The target is a CHAP domain-containing protein from Ruegeria, possibly just one domain of it: MALQEVSKKRARGQRVWCVPYARDLSGIEIRGNAKDWWGRAQQVFERGKEPVVGAVMSFRATRGMPLGHVAVVSDILTNREVIVNHANWHRNKVSLKMGVKDVSKNNDWTLVRVESQPGRYGNPYPVNGFIYPAVDE

The starting design is a helical minibinder of 73 residues: RLLTRLQKRLILDFMEKKGFSRDRVEAIMAKHGNDISKTLNELGDLVQAKAAESNDADLFQAFIDFEDEVYDQ

This is the structural model for those sequences.
Amino acid sequence: MALQEVSKKRARGQRVWCVPYARDLSGIEIRGNAKDWWGRAQQVFERGKEPVVGAVMSFRATRGMPLGHVAVVSDILTNREVIVNHANWHRNKVSLKMGVKDVSKNNDWTLVRVESQPGRYGNPYPVNGFIYPAVDE
Amino acid sequence: RLLTRLQKRLILDFMEKKGFSRDRVEAIMAKHGNDISKTLNELGDLVQAKAAESNDADLFQAFIDFEDEVYDQ
Repeated sequence: MALQEVSKKRARGQRVWCVPYARDLSGIEIRGNAKDWWGRAQQVFERGKEPVVGAVMSFRATRGMPLGHVAVVSDILTNREVIVNHANWHRNKVSLKMGVKDVSKNNDWTLVRVESQPGRYGNPYPVNGFIYPAVDE
Repeated sequence: RLLTRLQKRLILDFMEKKGFSRDRVEAIMAKHGNDISKTLNELGDLVQAKAAESNDADLFQAFIDFEDEVYDQ
């Protein structure tokens, strides 16, 4: 379980990172830097523009976040608001209930603001889309 | 809490293989009094910066995996 791994790492003073956390939490077994998950998901996992609970939100690399970021959707609140569960948005922390708002013109989740502090949404960040876990129906 | 001799050797070998100066890595160990978490946190920041510069897709992931190995010793 992803939280059990975090507890083990914290007990021994080890830093948590967004990629191992997202992999453990979502079951989407992609390796590499967060920015590379979008491309590596192609033809292995379904990708889309719509949030789904359990999907990985894939952030594009920026100058301030040069390796990108990944977060797991834990709740969908509105057509423009979700809650994510992710690690290392704040250095070495797990955030279980962080809000994310779609601020894109066309509601296609290509640009989001993240609730970096309670009630405070930060600067916009570009998003590739969502990577969906494999579904065996 | 403190790096063992084996852990220091593993870190020096890994970092040198990835293109970091052995002297620089030793200086970082000494700076932190061989504290394992402070040392690996600073080394991780260096690796992250190099990975961003070089577009080496696997460098930072390799460090994350290696970090687990060091802590498991």

The site on the target is rich in positive charge, with Arg12, Arg23 and Arg40 in helices and Arg15, Arg31 and Arg91 in loops. Its loops also offer nonpolar surface at Trp17, Pro66 and Leu67. The binder faces it with helices 3 and 4 and the loop between them.

All structures and binding outcomes here are computed estimates, with no measurements behind them. Each step edits the binder and is compared with the baseline, the best design so far.

Q: What happens when we change Tyr71 to Phe?

A: It is a predicted loss, so we keep the starting design. Tyr71, in helix 4, rests against target Arg12, Gly13 and Gln14 and hydrogen-bonds to the Gly13 backbone. Phe keeps the ring but lacks the hydroxyl. That might matter in this design, but the variant yields no reliable bound structure to check.

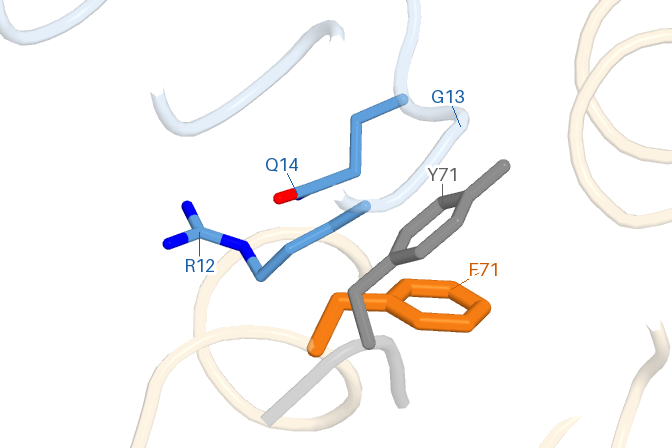
Tyr71 to Phe beside target Arg12, Gly13 and Gln14, with the old side chain gray, the new one orange and target residues blue. Only one of the repeated predictions is pictured each time, with dashes for its possible hydrogen bonds; a bond that most other predictions lack is treated as absent in the text.

Q: How about Asn41 to Gln with Asp56 to His?

A: The pair underperforms in silico and is dropped. Asn41, in helix 3, lies against target Arg15 and makes a backbone hydrogen bond with it, while Asp56 in the loop only grazes target Asn33. One edit lengthens a side chain and the other removes a negative charge, but the modelled complex is too uncertain to blame either.

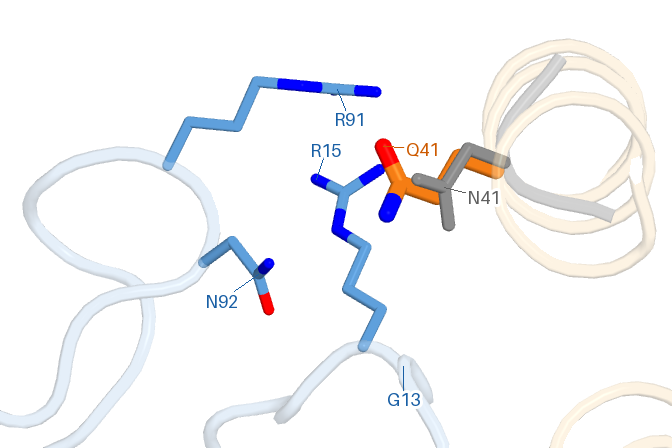
Asn41 to Gln near target Gly13, Arg15, Arg91 and Asn92.

Q: What do Ala52 to Val and Phe60 to Met do?

A: They bring a large predicted gain and become the baseline. In helix 3, Ala52 reached only target Pro66, while the larger Val also covers Leu67. In helix 4, Met60 keeps Phe's contact with target Trp17 but gives up Leu67. Nearby, binder Gln61 gains a hydrogen bond to target Arg23, and the loop's backbone bonding to target Asn33 grows. Branched Val and flexible Met may fit this nonpolar patch better, though their shares can't be separated.

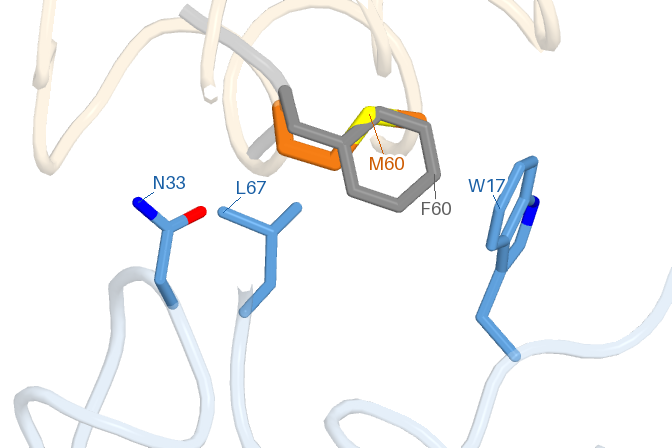
Phe60 to Met with target Trp17, Asn33 and Leu67.

Q: What if we change Gln61 to Asn and Asp65 to Leu?

A: The result is a large predicted loss, and we discard it. In helix 4, Gln61 hydrogen-bonds to target Arg23 and leans on Arg31, with which binder Asp65 forms a salt bridge. Asn may be too short, and Leu cannot pair with a charge. No dependable structure emerges to confirm either idea.

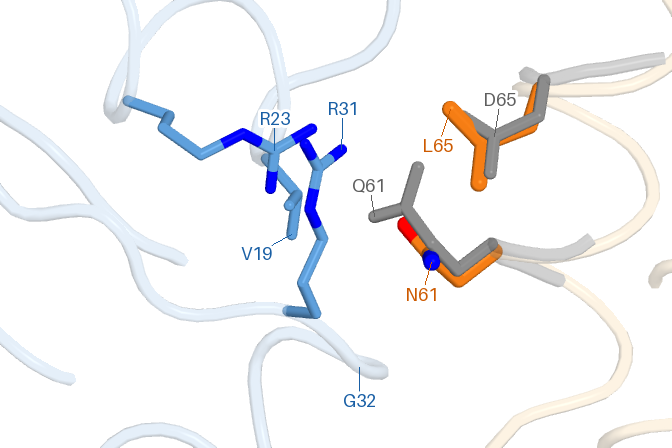
Gln61 to Asn and Asp65 to Leu near target Val19, Arg23, Arg31 and Gly32.

Q: How does Glu67 to Gln fare?

A: It is predicted to be harmful, so Glu stays. Both versions of this helix 4 residue hydrogen-bond to target Trp17, but neighboring binder Asp68 loses its salt bridge with target Arg12. Giving up negative charge beside so many arginines is a plausible cost.

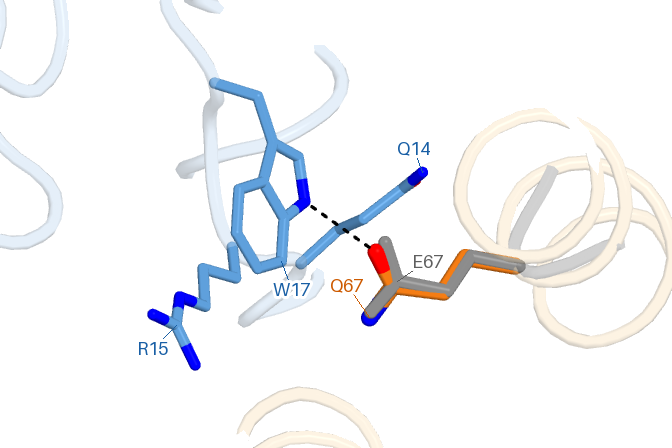
Glu67 to Gln beside target Gln14, Arg15 and Trp17.

Q: And Ala57 to Gln?

A: The prediction is essentially unchanged, and so is the baseline. This loop residue keeps its backbone hydrogen bond with target Asn33, while the longer side chain touches target Asp36 and hydrogen-bonds to Arg40. Such polar contacts may merely replace ones made with water.

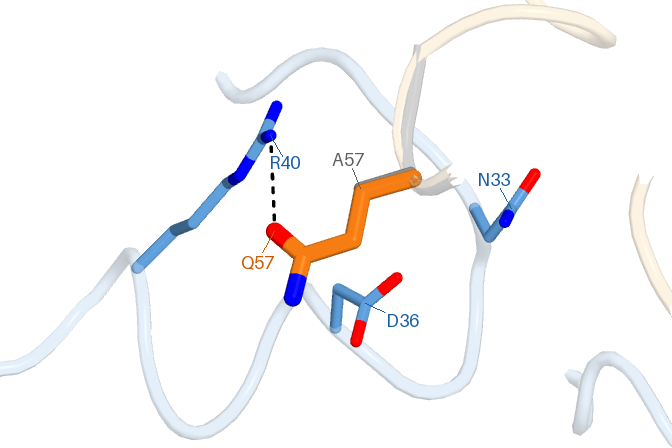
Ala57 to Gln with target Asn33, Asp36 and Arg40.

Q: What comes of changing Gln61 to Glu?

A: This edit is predicted to stabilize the complex, and we carry it forward. The hydrogen bond to target Arg23 becomes a salt bridge, the contact with Arg31 persists, and a hydrogen bond to the Gly32 backbone appears. Glu has the same reach as Gln, so the likely benefit is a negative charge placed between two arginines.

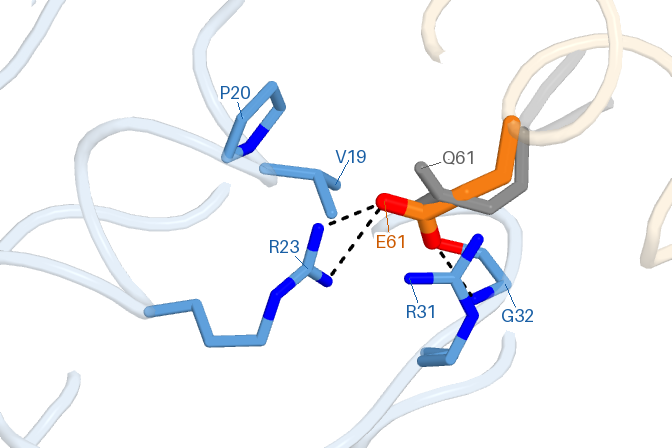
Gln61 to Glu among target Val19, Pro20, Arg23, Arg31 and Gly32.

Q: What about Val52 to Ala together with Tyr71 to Trp?

A: Together they are predicted to be harmless, but no improvement, so neither is kept. Ala52 loses target Leu67, and the binder loop loses its backbone bonds to target Asn33. Trp71 covers target Arg12, Gly13 and Gln14 without Tyr's hydrogen bond, and binder Asp68 gains a salt bridge to target Lys9. The changes may offset each other, or each may matter little.

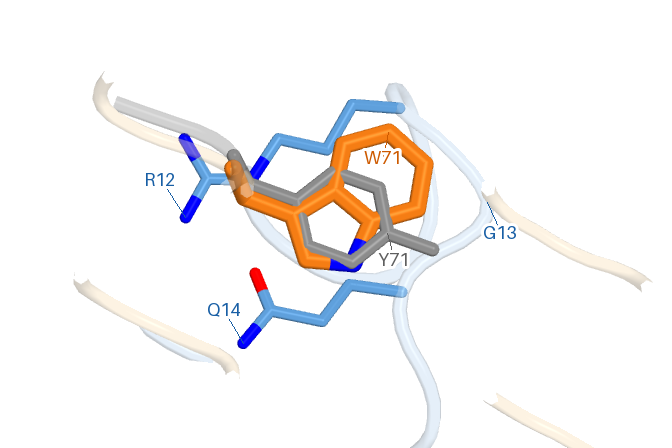
Tyr71 to Trp against target Arg12, Gly13 and Gln14.

Q: What happens with Asp23 to Ser, Asp58 to Tyr, Phe66 to Leu and Tyr71 to Phe?

A: The combination outperforms in silico, and all four edits enter the baseline. In the loop, Asp58 had a salt bridge with target Arg40. Tyr hydrogen-bonds to that arginine and lies against it, Arg31 and Gly32, perhaps because a ring suits arginine's flat face. Phe71 packs against target Arg12, Gly13 and Gln14, and binder Asn41 gains hydrogen bonds to target Arg15 and Arg91.

Binder positions 23, in helix 2, and 66, in helix 4, have no lasting target contact before or after. No single edit can claim the credit, but Phe71, a predicted loss on the starting design, is tolerated in this company.

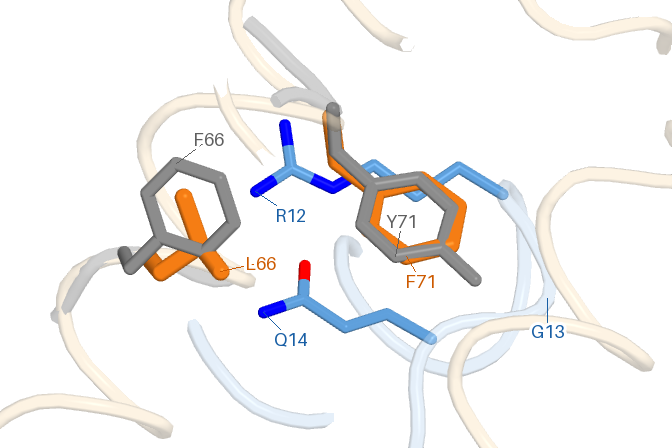
Tyr71 to Phe and Phe66 to Leu, shown with target Arg12, Gly13 and Gln14.

Q: What does Gln48 to Glu do?

A: It is neutral in silico and is set aside. Gln48, in helix 3, only brushes target Arg15, Trp17 and Leu67. Glu forms a salt bridge with Arg15, but binder Asp45 already pairs with that arginine, so a second partner may add little.

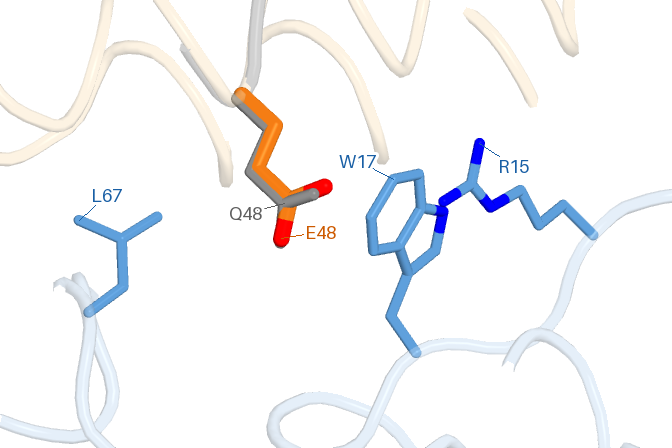
Gln48 to Glu near target Arg15, Trp17 and Leu67.

Q: How do Ser37 to Pro and Phe71 to His fare?

A: They are predicted to destabilize the complex, so the baseline holds. In helix 3, Pro37 still touches target Gly13 but cannot donate Ser's hydrogen bond to its backbone. The smaller, more polar His71 keeps target Arg12 and Gln14 but loses Gly13. Both loosen the hold on one glycine, which may explain the result.

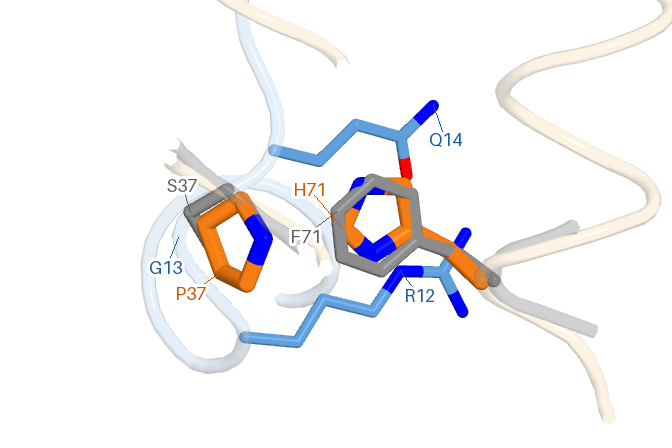
Phe71 to His and Ser37 to Pro around target Arg12, Gly13 and Gln14.

Q: What if we change Thr39 to Val and Glu42 to Asp?

A: Predicted binding stays about level, and we keep neither. Both sit in helix 3, and neither the old nor the new side chains engage the target steadily.

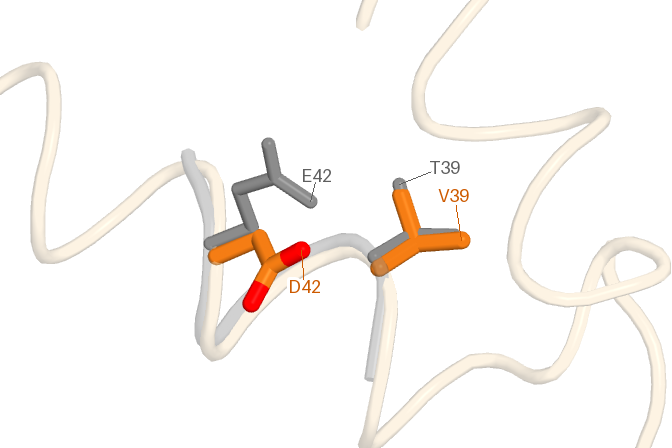
Thr39 to Val and Glu42 to Asp, with no target residue close enough to draw.

Q: And Leu6 to Arg?

A: It is predicted to be harmless, with no benefit, so Leu stays. This helix 1 position is away from the interface, which probably lets it take a positive charge.

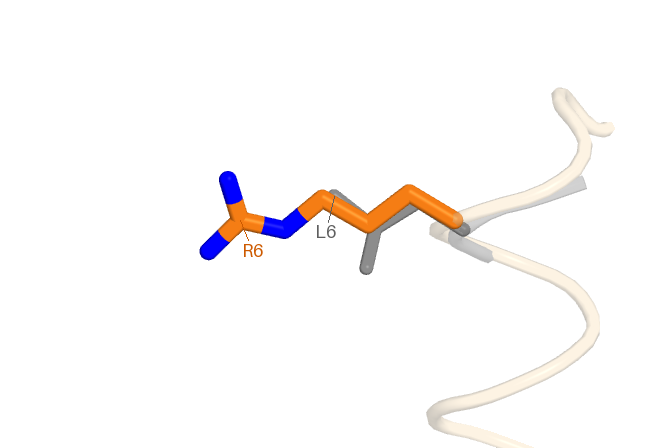
Leu6 to Arg, with no target residue near enough to show.

Q: What about Ser21 to Asp with Gln48 to Glu?

A: The pair ties with the baseline in silico and is not adopted. Position 21 sits in a loop with no stable target contact either way. Here Glu48 only skims target Arg15, Trp17 and Leu67, as Gln did, so its earlier salt bridge looks unreliable.

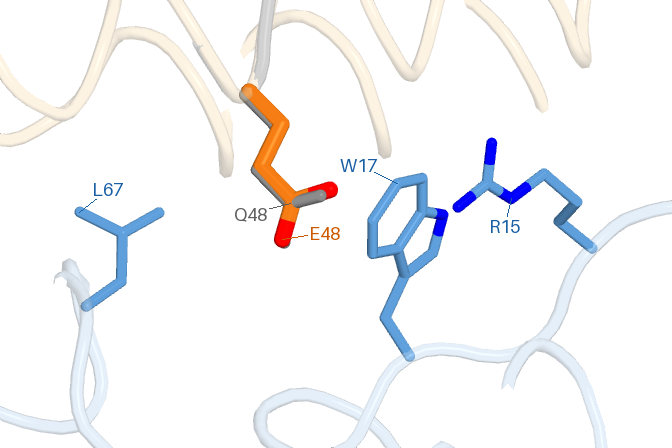
Gln48 to Glu beside target Arg15, Trp17 and Leu67.

Q: What follows from Ala57 to Val and Tyr58 to Leu?

A: There is no clear predicted change, and the baseline stands. Val57, like Ala, makes only glancing contact around target Asn33. Leu58 keeps target Arg31 but loses Gly32 and Arg40, including the hydrogen bond. Tyr's extra contacts therefore seem dispensable, at least alongside Val57.

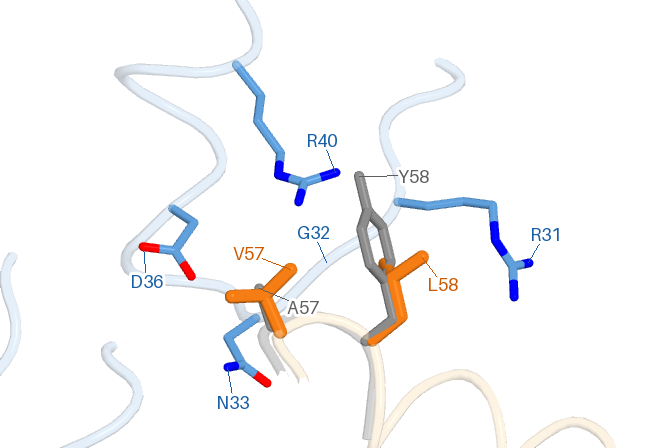
Tyr58 to Leu and Ala57 to Val near target Arg31, Gly32, Asn33, Asp36 and Arg40.

Q: How about Gly44 to Glu and Asp72 to Tyr?

A: They are predicted to be very harmful and are rejected. In helix 3, Gly44 scarcely meets target Arg15 and Trp17. Glu presses against both and hydrogen-bonds to Trp17, but binder Asn41 loses its hydrogen bonds to Arg15 and binder Ser37 switches from the target's Gly13 backbone to Arg12's. In helix 4, Tyr72 gives up Asp's salt bridge with target Arg12, although binder Asp68 picks one up. Crowding at 44, lost charge at 72, or both could be responsible.

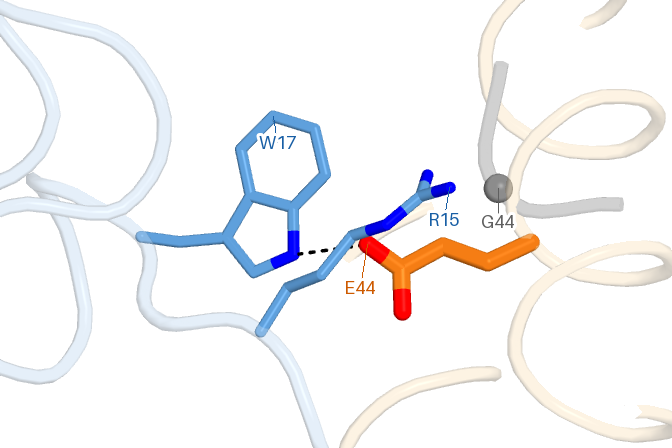
Gly44 to Glu against target Arg15 and Trp17.

Q: What do Asp45 to Ser and Ile64 to Phe do?

A: This design underperforms badly in silico, so the baseline is unchanged. Asp45, in helix 3, forms salt bridges with target Arg15 and Arg91, whereas Ser manages only a hydrogen bond to Arg91. In helix 4, Phe64 adds target Val19 to Ile's contacts with Trp17 and Pro20. The missing charge is a natural suspect, though the ring may also be too bulky.

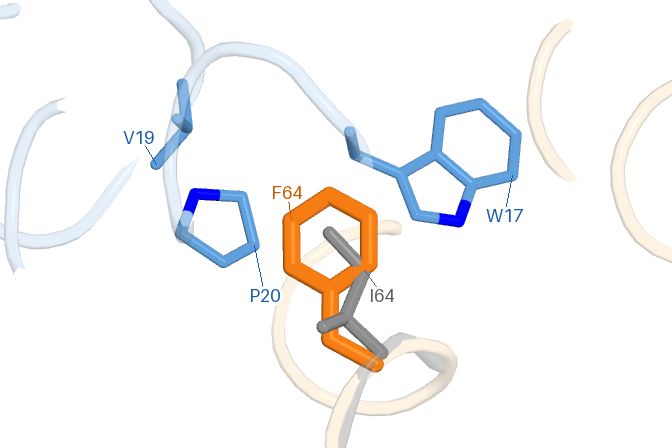
Ile64 to Phe with target Trp17, Val19 and Pro20.

Q: What if we change Ser37 to Asn and Gln48 to Arg?

A: We get a predicted loss and keep neither. Asn37 retains Ser's hydrogen bond to the target's Gly13 backbone and adds one to Arg12's. Arg48 hardly engages the target, ending up near Pro66 and Leu67, while binder Asn41 loses a hydrogen bond to target Arg15 and binder Ile64 loses target Pro20. Repulsion between Arg48 and the target's arginines is one possible cause.

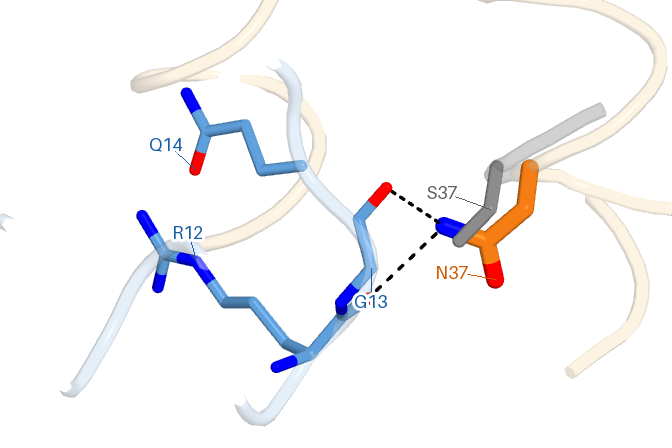
Ser37 to Asn beside target Arg12, Gly13 and Gln14.

Q: How does Leu40 to Met fare with Gln48 to Glu?

A: The pair is predicted to be helpful and becomes the baseline. Position 40, in helix 3, has no sustained target contact as Leu or Met, and Glu48 again only brushes target Arg15, Trp17 and Leu67. Binder Asn41 now packs against Arg15, but the contacts explain little. Since Glu48 alone was neutral, Met40 or the pairing may be responsible.

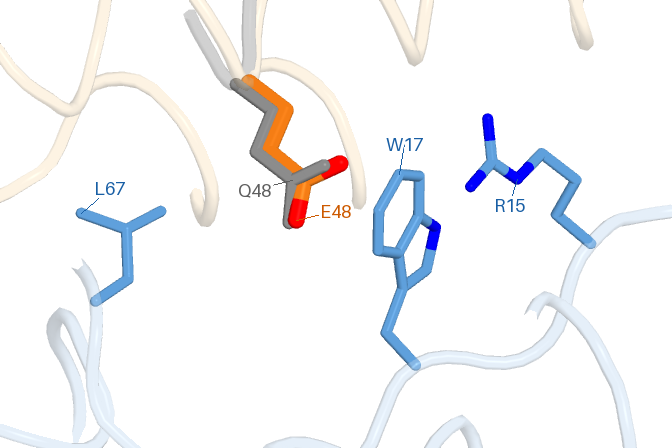
Gln48 to Glu alongside target Arg15, Trp17 and Leu67.

That design is the overall best, with a confidently modelled interface and a large predicted gain over the start: RLLTRLQKRLILDFMEKKGFSRSRVEAIMAKHGNDISKTMNELGDLVEAKAVESNDAYLMEAFIDLEDEVFDQ

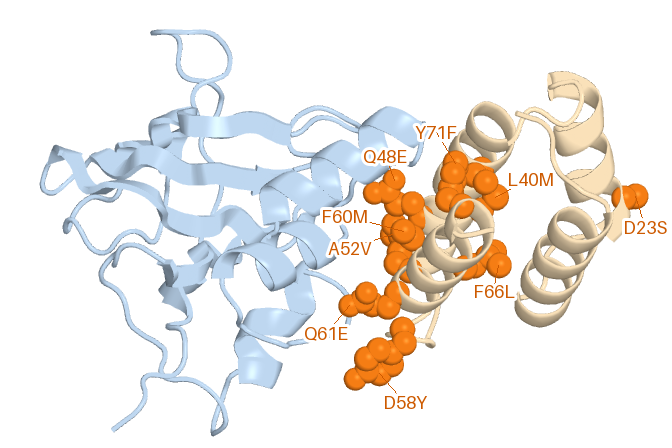
The final complex, with the target pale blue, the binder pale orange and side chains that differ from the start as orange spheres.

So what does this target want? The predictions favor acidic side chains facing its arginines: Asp45 for target Arg15 and Arg91, Glu61 for Arg23, Asp65 for Arg31 and Asp72 for Arg12, plus Glu67 beside Trp17. The evidence is cleanest for Glu61 and Glu67, each tested alone against Gln.

They also favor moderately sized nonpolar residues, with Val52 on target Pro66 and Leu67, and Met60 and Ile64 on target Trp17. Around the target's Arg12 to Arg15 stretch, the best design uses a hydrophobic ring at 71, polar Ser37 and Asn41, and tiny Gly44. Binder loop positions 57 and 58 appear forgiving.

The main thing the predictions argue against is removing those acids. Extra bulk at 44 or 64, Arg at 48, Pro at 37 and His at 71 also deserve caution, though each lost alongside another edit. Extra contacts alone do not guarantee a predicted gain.